The target is uridine kinase from a member of the Bacillota, an enzyme that phosphorylates uridine; the sequence used here may be only one domain of it. The binder is a minibinder of 84 residues. Every structure and every outcome below is computed: what a sequence change does is inferred from a predicted complex, and nothing has been measured.

Target sequence: MLNEPQSVFTGDADREIAARVNALLQTQERAILAIDGNCCAGKTTMAARLGELLGANVFHMDDYFLQPQMRTPERLSQPGGNVDVERFLHEALLPASRGEAAKVRRYDCHEDRLLAPVSVSPRRVIIVEGAYSLHPLLAPLYDIKVFCRIDPALQDARILTRNGADALEVFQTRWIPLENKYIEALDVLSQCDIVIDAVL
Starting binder sequence: DEEKRKKRIKKLEEALEQLEKLLEESTDPEEQDRISNAIKYIKAMIKAAKRGHDKQFRFLLIALIKYFGGGDDWIKLILEIILS

In silico complex, binder last:
């Protein structure tokens, strides 16, 4: 089977994504949707809307930040190395892909530790949301791969409005470069079925 | 090292063919799920190899070995094909 052509949208594509998920559910028991993308490109709100519309379990990559003891120079130098994709795969994605309950331990950035496990009952639709969602350890398990893209100037404006000027500097010097390194090094955009360009 | 890449792709395609046969023959839903997922990773590995994406390929191989290689006889066969 050859690669399907990539669909590119300006603004929201909720109905198209939902239609593709519902079509899959006519021939398979579960559907897994990944929503990767640039910071402030609308990933989280889209995942929430689609999760409600589709009755999905929504998993957030922000809950899988690397624990302090794992933050070696070697690990942090890897594309996507600042996220514990291995733990996400084992705890959440594999059980969800098999229709099993997942026992999820969120990482708490304020206390720098994993929280107590929470059981997540299986659902037919699974959404994985966040930067780093399309890491190669995870990506083959997804049925539909979406990337929310944003122009850098609009991204900066949204971060400034949402988080303030001091936070914008941290995003510009640390978080955005890490995300861009991952996207480029692992050719994330070429893996996507749908790309959505953010609008003003 | 184009010849090594071509040889790797050929071995992966052979492994894929064997997995597809095993899936057809399997009557155990849990085994079918494991084989089906392994097929997804092998297909992604073939794509990564054709594109020369060595970093993607290494992560995919790690995933195949680490998370799908527990205990089943068919995974040993597949790894022998890939690594020979």
């Amino acid at each position: 089977m050859l690669n399907e052509p990539q669909s590119v949208f300006t603004g929201d594509a909720d109905r198209e994504i939902a239609a593709r998920v519902n079509a899959l559910l006519q021939t398979q028991e579960r559907a897994i949707l990944a929503i990767d993308g640039n910071c402030c490109a609308g990933k989280t709100t889209m995942a929430a809307r689609l999760g409600e519309l589709l009755g999905a379990n929504v998993f957030h990559m922000d809950d899988y930040f690397l624990q302090p003891q794992m933050r070696t120079p070697e690990r942090l130098s890897q594309p996507g190395g600042n996220v514990d994709v291995e733990r996400f795969l084992h705890e959440a994605l594999l059980p969800a892909s098999r229709g099993e309950a997942a026992k999820v331990r969120r990482y708490d950035c304020h206390e720098d530790r994993l929280l107590a496990p929470v059981s997540v009952s299986p659902r037919r639709v699974i959404i994985v949301e966040g930067a780093y969602s399309l890491h190669p350890l995870l990506a083959p398990l997804y049925d539909i791969k979406v990337f929310c893209r944003i122009d850098p100037a609009l991204q900066d404006a949204r971060i400034l409005t949402r988080n303030g000027a001091d936070a914008l500097e941290v995003f510009q010097t640390r978080w955005i470069p890490l995300e861009n390194k991952y996207i480029e090094a692992l050719d994330v955009l070429s893996q996507c079925d749908i790309v959505i360009d953010a609008v003003l | 090292d184009e010849e090594k890449r071509k040889k790797r792709i050929k071995k992966l395609e052979e492994a894929l063919e064997q997995l597809e046969k095993l899936l057809e023959e399997s009557t155990d839903p849990e085994e079918q799920d494991r084989i089906s997922n392994a097929i997804k990773y092998i297909k992604a590995m073939i794509k990564a190899a054709k594109r020369g994406h060595d970093k993607q390929f290494r992560f995919l191989l790690i995933a195949l070995i680490k998370y799908f290689g527990g205990g089943d006889d068919w995974i040993k066969l597949i790894l022998e094909i890939i690594l020979s």

The site on the target combines helix and loop. The loop running from His135 to Leu138 leads into Pro140 and Leu141, giving a largely greasy surface with exposed backbone. To one side lie Leu89, Leu94 and Arg98; to the other, Ala185, Leu186, Asp187, Ser190 and Gln191, with Gln78 and Pro79 nearby. In the starting model, binder helices 2 and 3 cover this surface. Tyr41, Phe59, Leu60 and Ala63 sit over the proline-rich loop, Tyr67 and Phe68 reach the leucines, and Arg51, His53 and Gln56 face the stretch around Asp187. Each candidate below is one replacement made in the running best, which at first is the starting design.

The first candidate changes tyrosine 67 to lysine. Tyr67 is on the binder's helix 3, where its ring packs against the target's Leu89 and Leu94.

Introducing this replacement is predicted to decrease the binder's affinity for the target by a large margin, so the running best stays as it is. The model no longer settles on a way of docking the binder. The likely reason is that a charged, flexible chain is a poor substitute for an aromatic ring between two leucines.

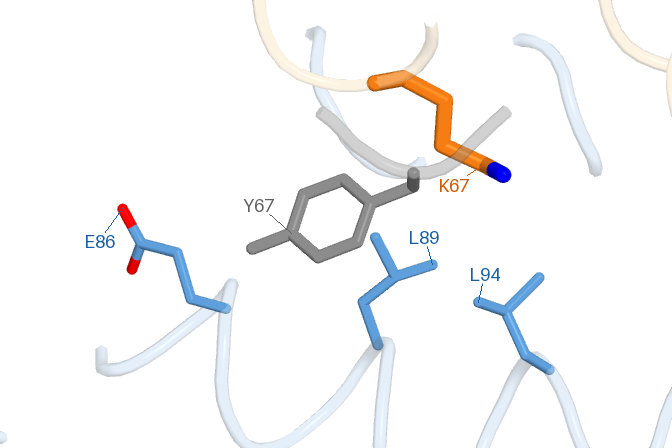
Tyrosine 67 to lysine, with the old side chain in gray, the new one in orange and the target's Glu86, Leu89 and Leu94 in blue. Dashes in these pictures mark polar contacts in a single prediction; the text counts only contacts that most of the models share.

Next is aspartate 33 to alanine. Asp33, on the binder's helix 2, lies against the target's Arg98, an apparent match of opposite charges.

Mutant: aspartate 33 to alanine; predicted classification: affinity-neutral. The running best is kept. Ala33 still touches Arg98, and the binder's Asn37 gains a hydrogen bond to the target's Ser97. The acid seems to contribute little here, perhaps because its charge is not buried in the contact.

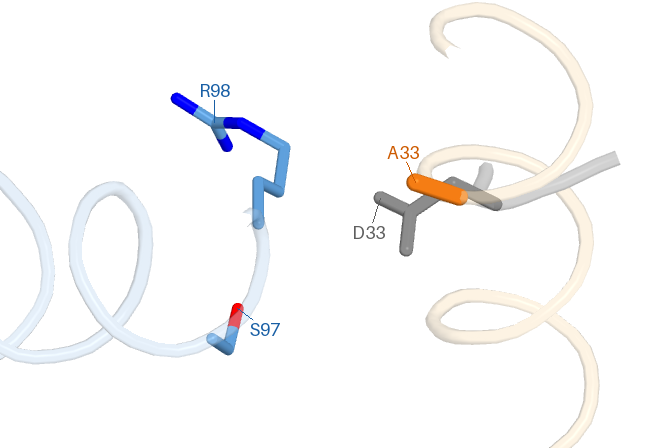
Aspartate 33 to alanine, shown with the target's Ser97 and Arg98.

The neighboring position on helix 2 comes next, with asparagine 37 to aspartate. In the running best, Asn37 packs on the target's Leu141. The new side chain is nearly the same size but carries a negative charge.

The variant is predicted to behave as a binder equivalent to the running best, which is retained. Asp37 keeps its contact with Leu141 and adds a salt bridge to the target's Arg98. That extra pairing brings no predicted gain, and the contacts alone do not explain why.

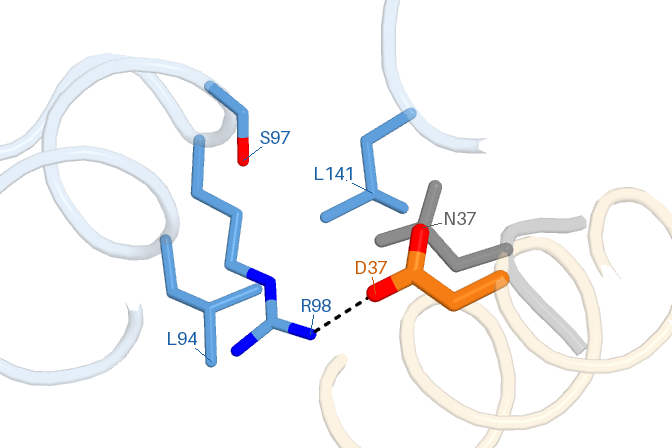
Asparagine 37 to aspartate, shown with the target's Leu94, Ser97, Arg98 and Leu141.

The following candidate has alanine 44 to isoleucine. Ala44 is a small residue on helix 2 of the binder, resting on the target's Pro140. Isoleucine offers more greasy surface but takes up more room.

Should this replacement be made, recognition of the target is expected to deteriorate, and the running best does not change. Ile44 still packs on Pro140. Elsewhere, the binder's Phe59 gains Pro79 but loses Leu137, and Gln56 loses its hydrogen bond to the backbone of Leu186. The added bulk probably disturbs a close fit.

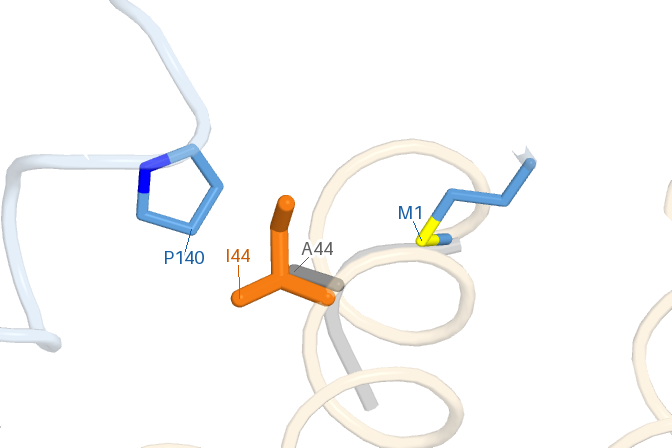
Alanine 44 to isoleucine, shown with the target's Met1 and Pro140.

Glutamine 56 to arginine moves attention to helix 3 of the binder. Gln56 packs on the target's Pro136, and its side chain hydrogen-bonds to the backbone of Leu186. Arginine is longer and positively charged.

If the replacement is made, binding to the target is predicted to be comparable, and the running best stands. Arg56 retains both of the old contacts and also packs on and hydrogen-bonds to the target's Gln191. The longer polar chain is evidently accommodated in the model, but its additional bond earns no predicted advantage.

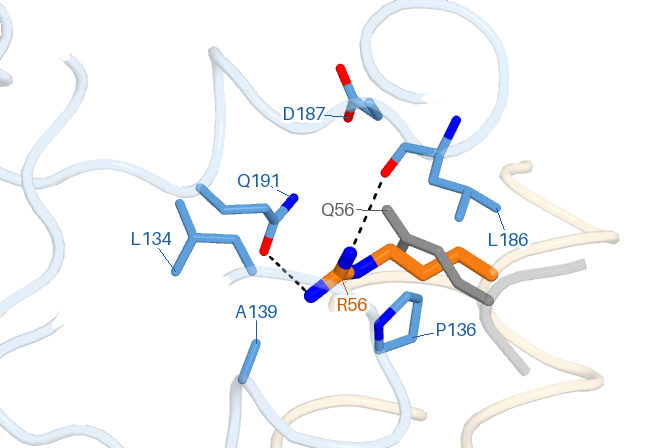
Glutamine 56 to arginine, shown with the target's Leu134, Pro136, Ala139, Leu186, Asp187 and Gln191.

Another candidate replaces tyrosine 41 with methionine. Tyr41 sits on helix 2 over the middle of the site. It packs on the target's Leu137, Pro140 and Leu141, and its side chain hydrogen-bonds to the backbone of Leu137. Methionine is greasy and flexible, with no hydroxyl.

After tyrosine 41 to methionine, the predicted affinity for the target is far lower, and the running best remains. No dependable docked arrangement emerges. Methionine can supply greasy contact but neither the aromatic ring nor the tyrosine's hydrogen bond, and that is the probable cause.

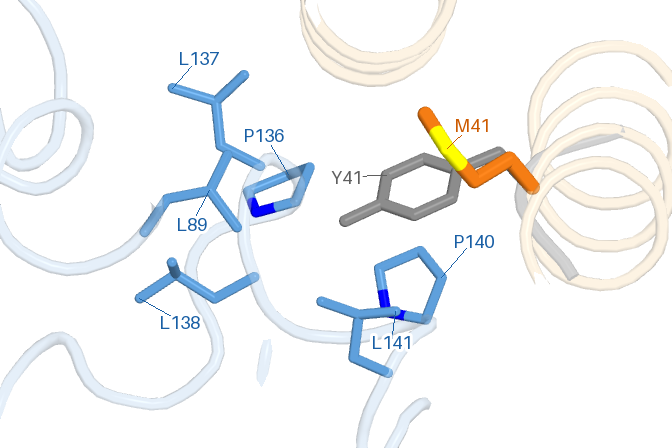
Tyrosine 41 to methionine, the variant laid onto the earlier design's pose, with the target's Leu89, Pro136, Leu137, Leu138, Pro140 and Leu141.

Position 67 returns with tyrosine 67 to histidine. The tyrosine still packs on the target's Leu89 and Leu94. Histidine is smaller and more polar, yet it keeps an aromatic ring.

Introducing it is predicted to leave the binder's affinity for the target about unchanged, so the running best holds. His67 packs on Leu89, His90 and Leu137, while the binder's Phe59 gives up its own contact with Leu137. Set beside the lysine result, this suggests that a flat ring matters more here than tyrosine itself.

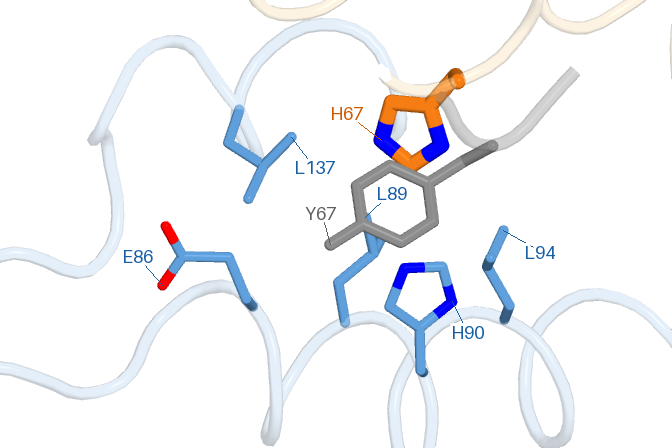
Tyrosine 67 to histidine, shown with the target's Glu86, Leu89, His90, Leu94 and Leu137.

Histidine 53 to asparagine alters the loop between the binder's helices 2 and 3. His53 packs on the target's Asp187 and hydrogen-bonds to it. Asparagine is smaller, uncharged and able to both donate and accept hydrogen bonds.

Mutant: histidine 53 to asparagine; predicted classification: affinity-enhancing, by a plain margin. This candidate becomes the running best. Asn53 keeps a hydrogen bond to Asp187 and adds one to the backbone of Ala185. Phe68 gains Leu141, while Gln56 loses its bond to the backbone of Leu186. The compact amide's second hydrogen bond is the likeliest source of the gain.

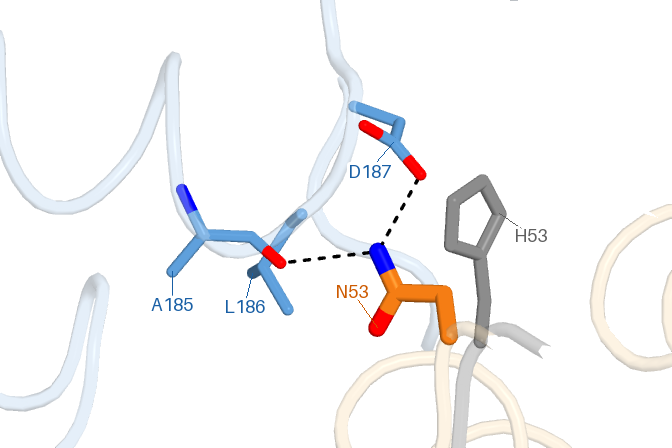
Histidine 53 to asparagine, shown with the target's Ala185, Leu186 and Asp187.

With Asn53 in place, aspartate 33 to leucine is tried. In this running best, the binder's Asp33 forms a salt bridge with the target's Arg98, which a greasy side chain cannot do.

The variant is predicted to behave as a binder equivalent to the running best, and is not carried forward. Leu33 packs on Arg98, and Phe68 loses its contact with Leu141. As with alanine, losing the acid has little predicted cost, so the salt bridge does not appear essential.

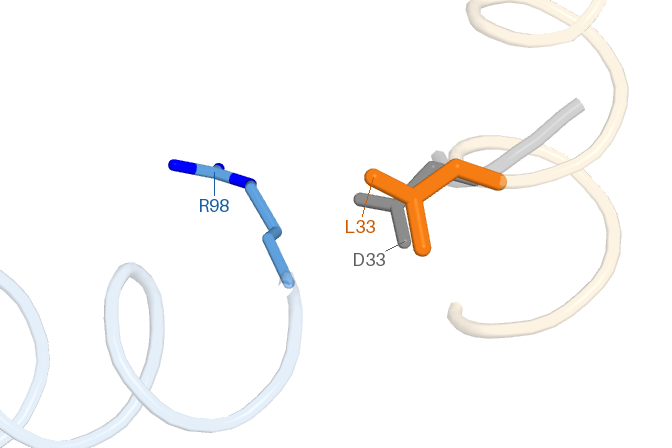
Aspartate 33 to leucine, shown with the target's Arg98.

Glutamine 56 to serine shortens a side chain that, in the running best, packs on the target's Pro136 but no longer bonds to Leu186.

Should this replacement be made, recognition of the target is expected to continue essentially unaltered; the running best is kept. Ser56 makes only slight contact with Pro136, Ala185 and Leu186. Since a longer arginine and a shorter serine both come out level, the position looks tolerant, probably because it carries little of the interface.

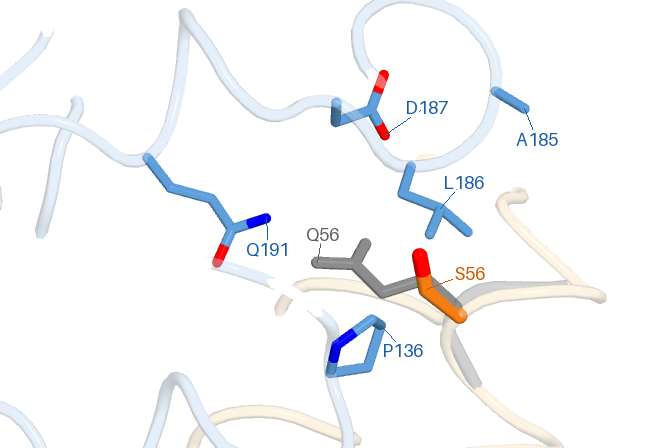
Glutamine 56 to serine, shown with the target's Pro136, Ala185, Leu186, Asp187 and Gln191.

The next candidate has arginine 51 to histidine, near the end of the binder's helix 2. Arg51 packs on the target's Asp187, placing a positive charge beside a negative one. Histidine is shorter and often uncharged.

If the replacement is made, binding to the target is likely to be poorer by the model's account, and the running best persists. His51 finds no lasting contact with the target. Tyr67 gains Leu94, but Phe68 loses both Leu94 and Leu141. Weaker charge and shorter reach toward Asp187 offer a reasonable explanation.

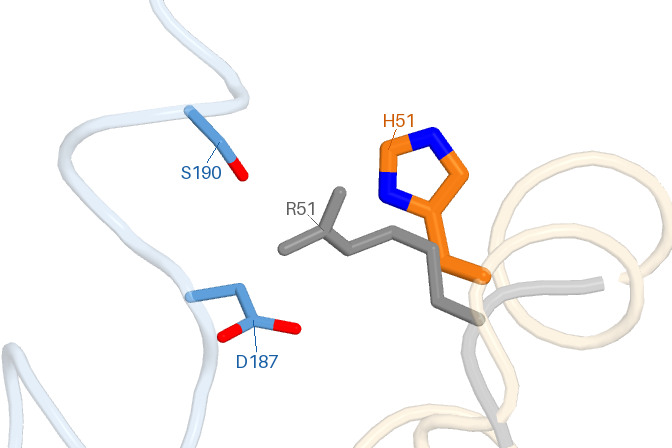
Arginine 51 to histidine, shown with the target's Asp187 and Ser190.

Tyrosine 41 comes up again, this time to leucine. The tyrosine holds the same contacts as before: Leu137, Pro140 and Leu141 of the target, plus the hydrogen bond to the backbone of Leu137. Leucine is compact and purely greasy.

After tyrosine 41 to leucine, the affinity for the target is predicted to be much lower, and the running best is unchanged. The docked arrangement again becomes unreliable. Leucine, like methionine, lacks both the ring and the hydrogen-bonding group, so the same inference fits both.

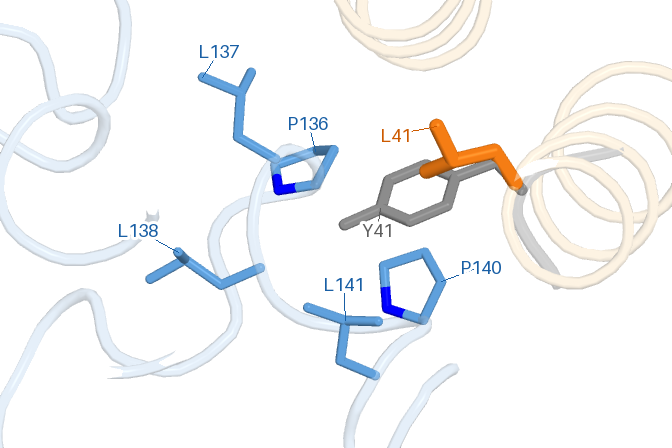
Tyrosine 41 to leucine, the variant laid onto the earlier design's pose, with the target's Pro136, Leu137, Leu138, Pro140 and Leu141.

Leucine 60 to tryptophan enlarges a greasy residue on helix 3. The binder's Leu60 packs on the target's Pro136 and Pro140, and tryptophan would bring a much broader surface to those prolines.

Introducing it is predicted to decrease the binder's affinity for the target severely; the running best stays. The model finds no convincing pose. Tryptophan is probably too large for the space that leucine occupies.

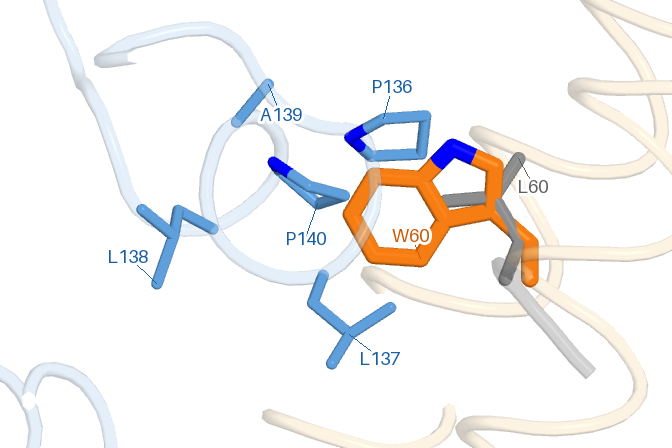
Leucine 60 to tryptophan, the variant laid onto the earlier design's pose, with the target's Pro136, Leu137, Leu138, Ala139 and Pro140.

Asparagine 53 to glutamine revisits the loop. The binder's Asn53 hydrogen-bonds to the target's Asp187 and to the backbone of Ala185. Glutamine carries the same amide on a longer chain.

Mutant: asparagine 53 to glutamine; predicted classification: affinity-reducing, and strongly so. The running best keeps Asn53. Gln53 has only marginal contact with Asp187 and Ser190, and Phe68 loses Leu94 and Leu141. The amide is unchanged, so the extra length is the probable fault.

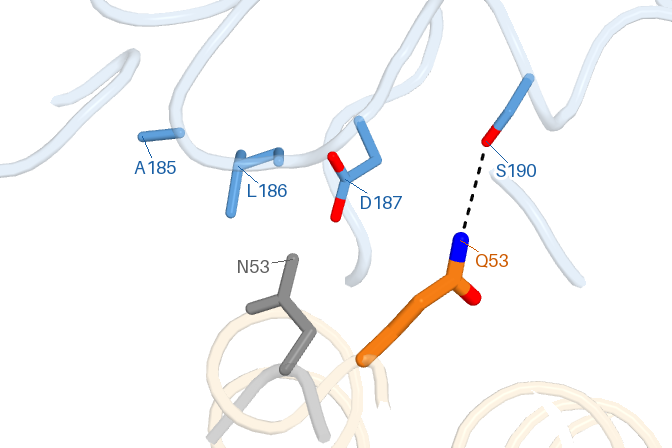
Asparagine 53 to glutamine, shown with the target's Ala185, Leu186, Asp187 and Ser190.

Lysine 55 to leucine follows, at the start of the binder's helix 3. Lys55 has only a glancing contact with the target's Pro79 and Leu186. Leucine trades a charged chain for a greasy one.

The variant is predicted to behave as an improved binder, by a plain margin, and becomes the running best. Leu55 packs firmly on both Pro79 and Leu186. Gln56 regains its hydrogen bond to the backbone of Leu186, though Phe68 loses Leu141. Matching greasy target residues with a greasy side chain is the likely benefit.

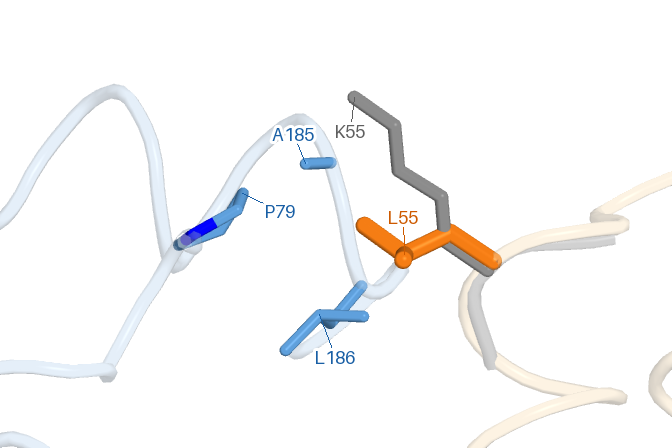
Lysine 55 to leucine, shown with the target's Pro79, Ala185 and Leu186.

Leucine 60 to valine now trims the residue that packs on the target's Pro136 and Pro140. Valine remains greasy but is smaller.

Should the replacement be made, recognition of the target is expected to deteriorate, and the running best is not displaced. Val60 keeps Pro136 but loses Pro140, and Gln56 again loses its bond to the backbone of Leu186. The smaller side chain probably leaves the prolines less well covered.

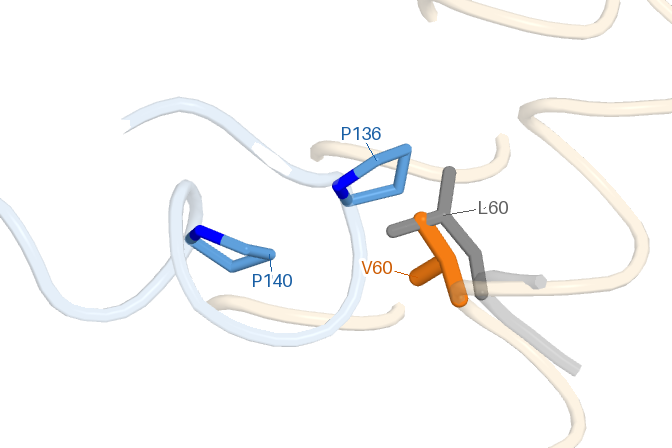
Leucine 60 to valine, shown with the target's Pro136 and Pro140.

The overall best is therefore the starting design with two replacements, histidine 53 to asparagine and lysine 55 to leucine. It is predicted to bind far better than the start, through a confidently modelled interface.

Final binder sequence: DEEKRKKRIKKLEEALEQLEKLLEESTDPEEQDRISNAIKYIKAMIKAAKRGNDLQFRFLLIALIKYFGGGDDWIKLILEIILS

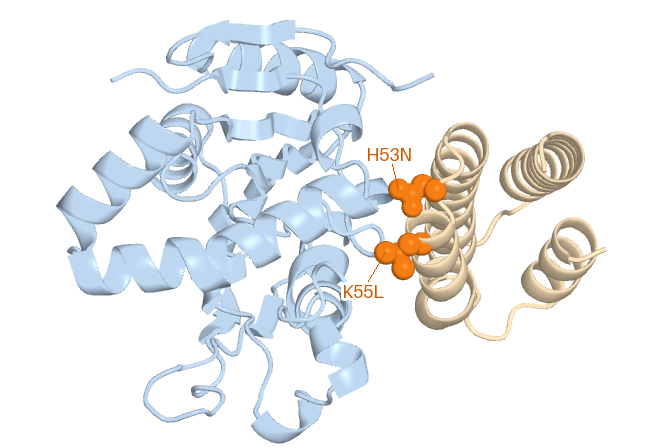
The whole final complex, with the target in pale blue, the binder in pale orange and the side chains that differ from the start as orange spheres.

For this target, the predictions favor a greasy core closed by a few well-placed polar contacts. Over the loop from Pro136 to Leu141, they favor tyrosine at binder position 41, where neither methionine nor leucine suffices, and leucine at 60, where tryptophan and valine both fall short. Position 44 seems to want a small residue, though only isoleucine has been tried against alanine. Near Leu89, position 67 favors an aromatic ring and disfavors lysine. Phe59, Ala63 and Phe68 also line this surface, but their own replacements remain untested.

Around Asp187, the predictions favor asparagine at 53, short enough to bond with both Asp187 and the backbone of Ala185, and arginine rather than histidine at 51. At 55, leucine suits Pro79 and Leu186 better than lysine does. Positions 33 and 56 tolerate quite different side chains, and 37 accepts aspartate, so added charge pairs or hydrogen bonds there promise little. What to avoid is charge among the leucines, excess bulk against the prolines, and a polar group held on too long a chain.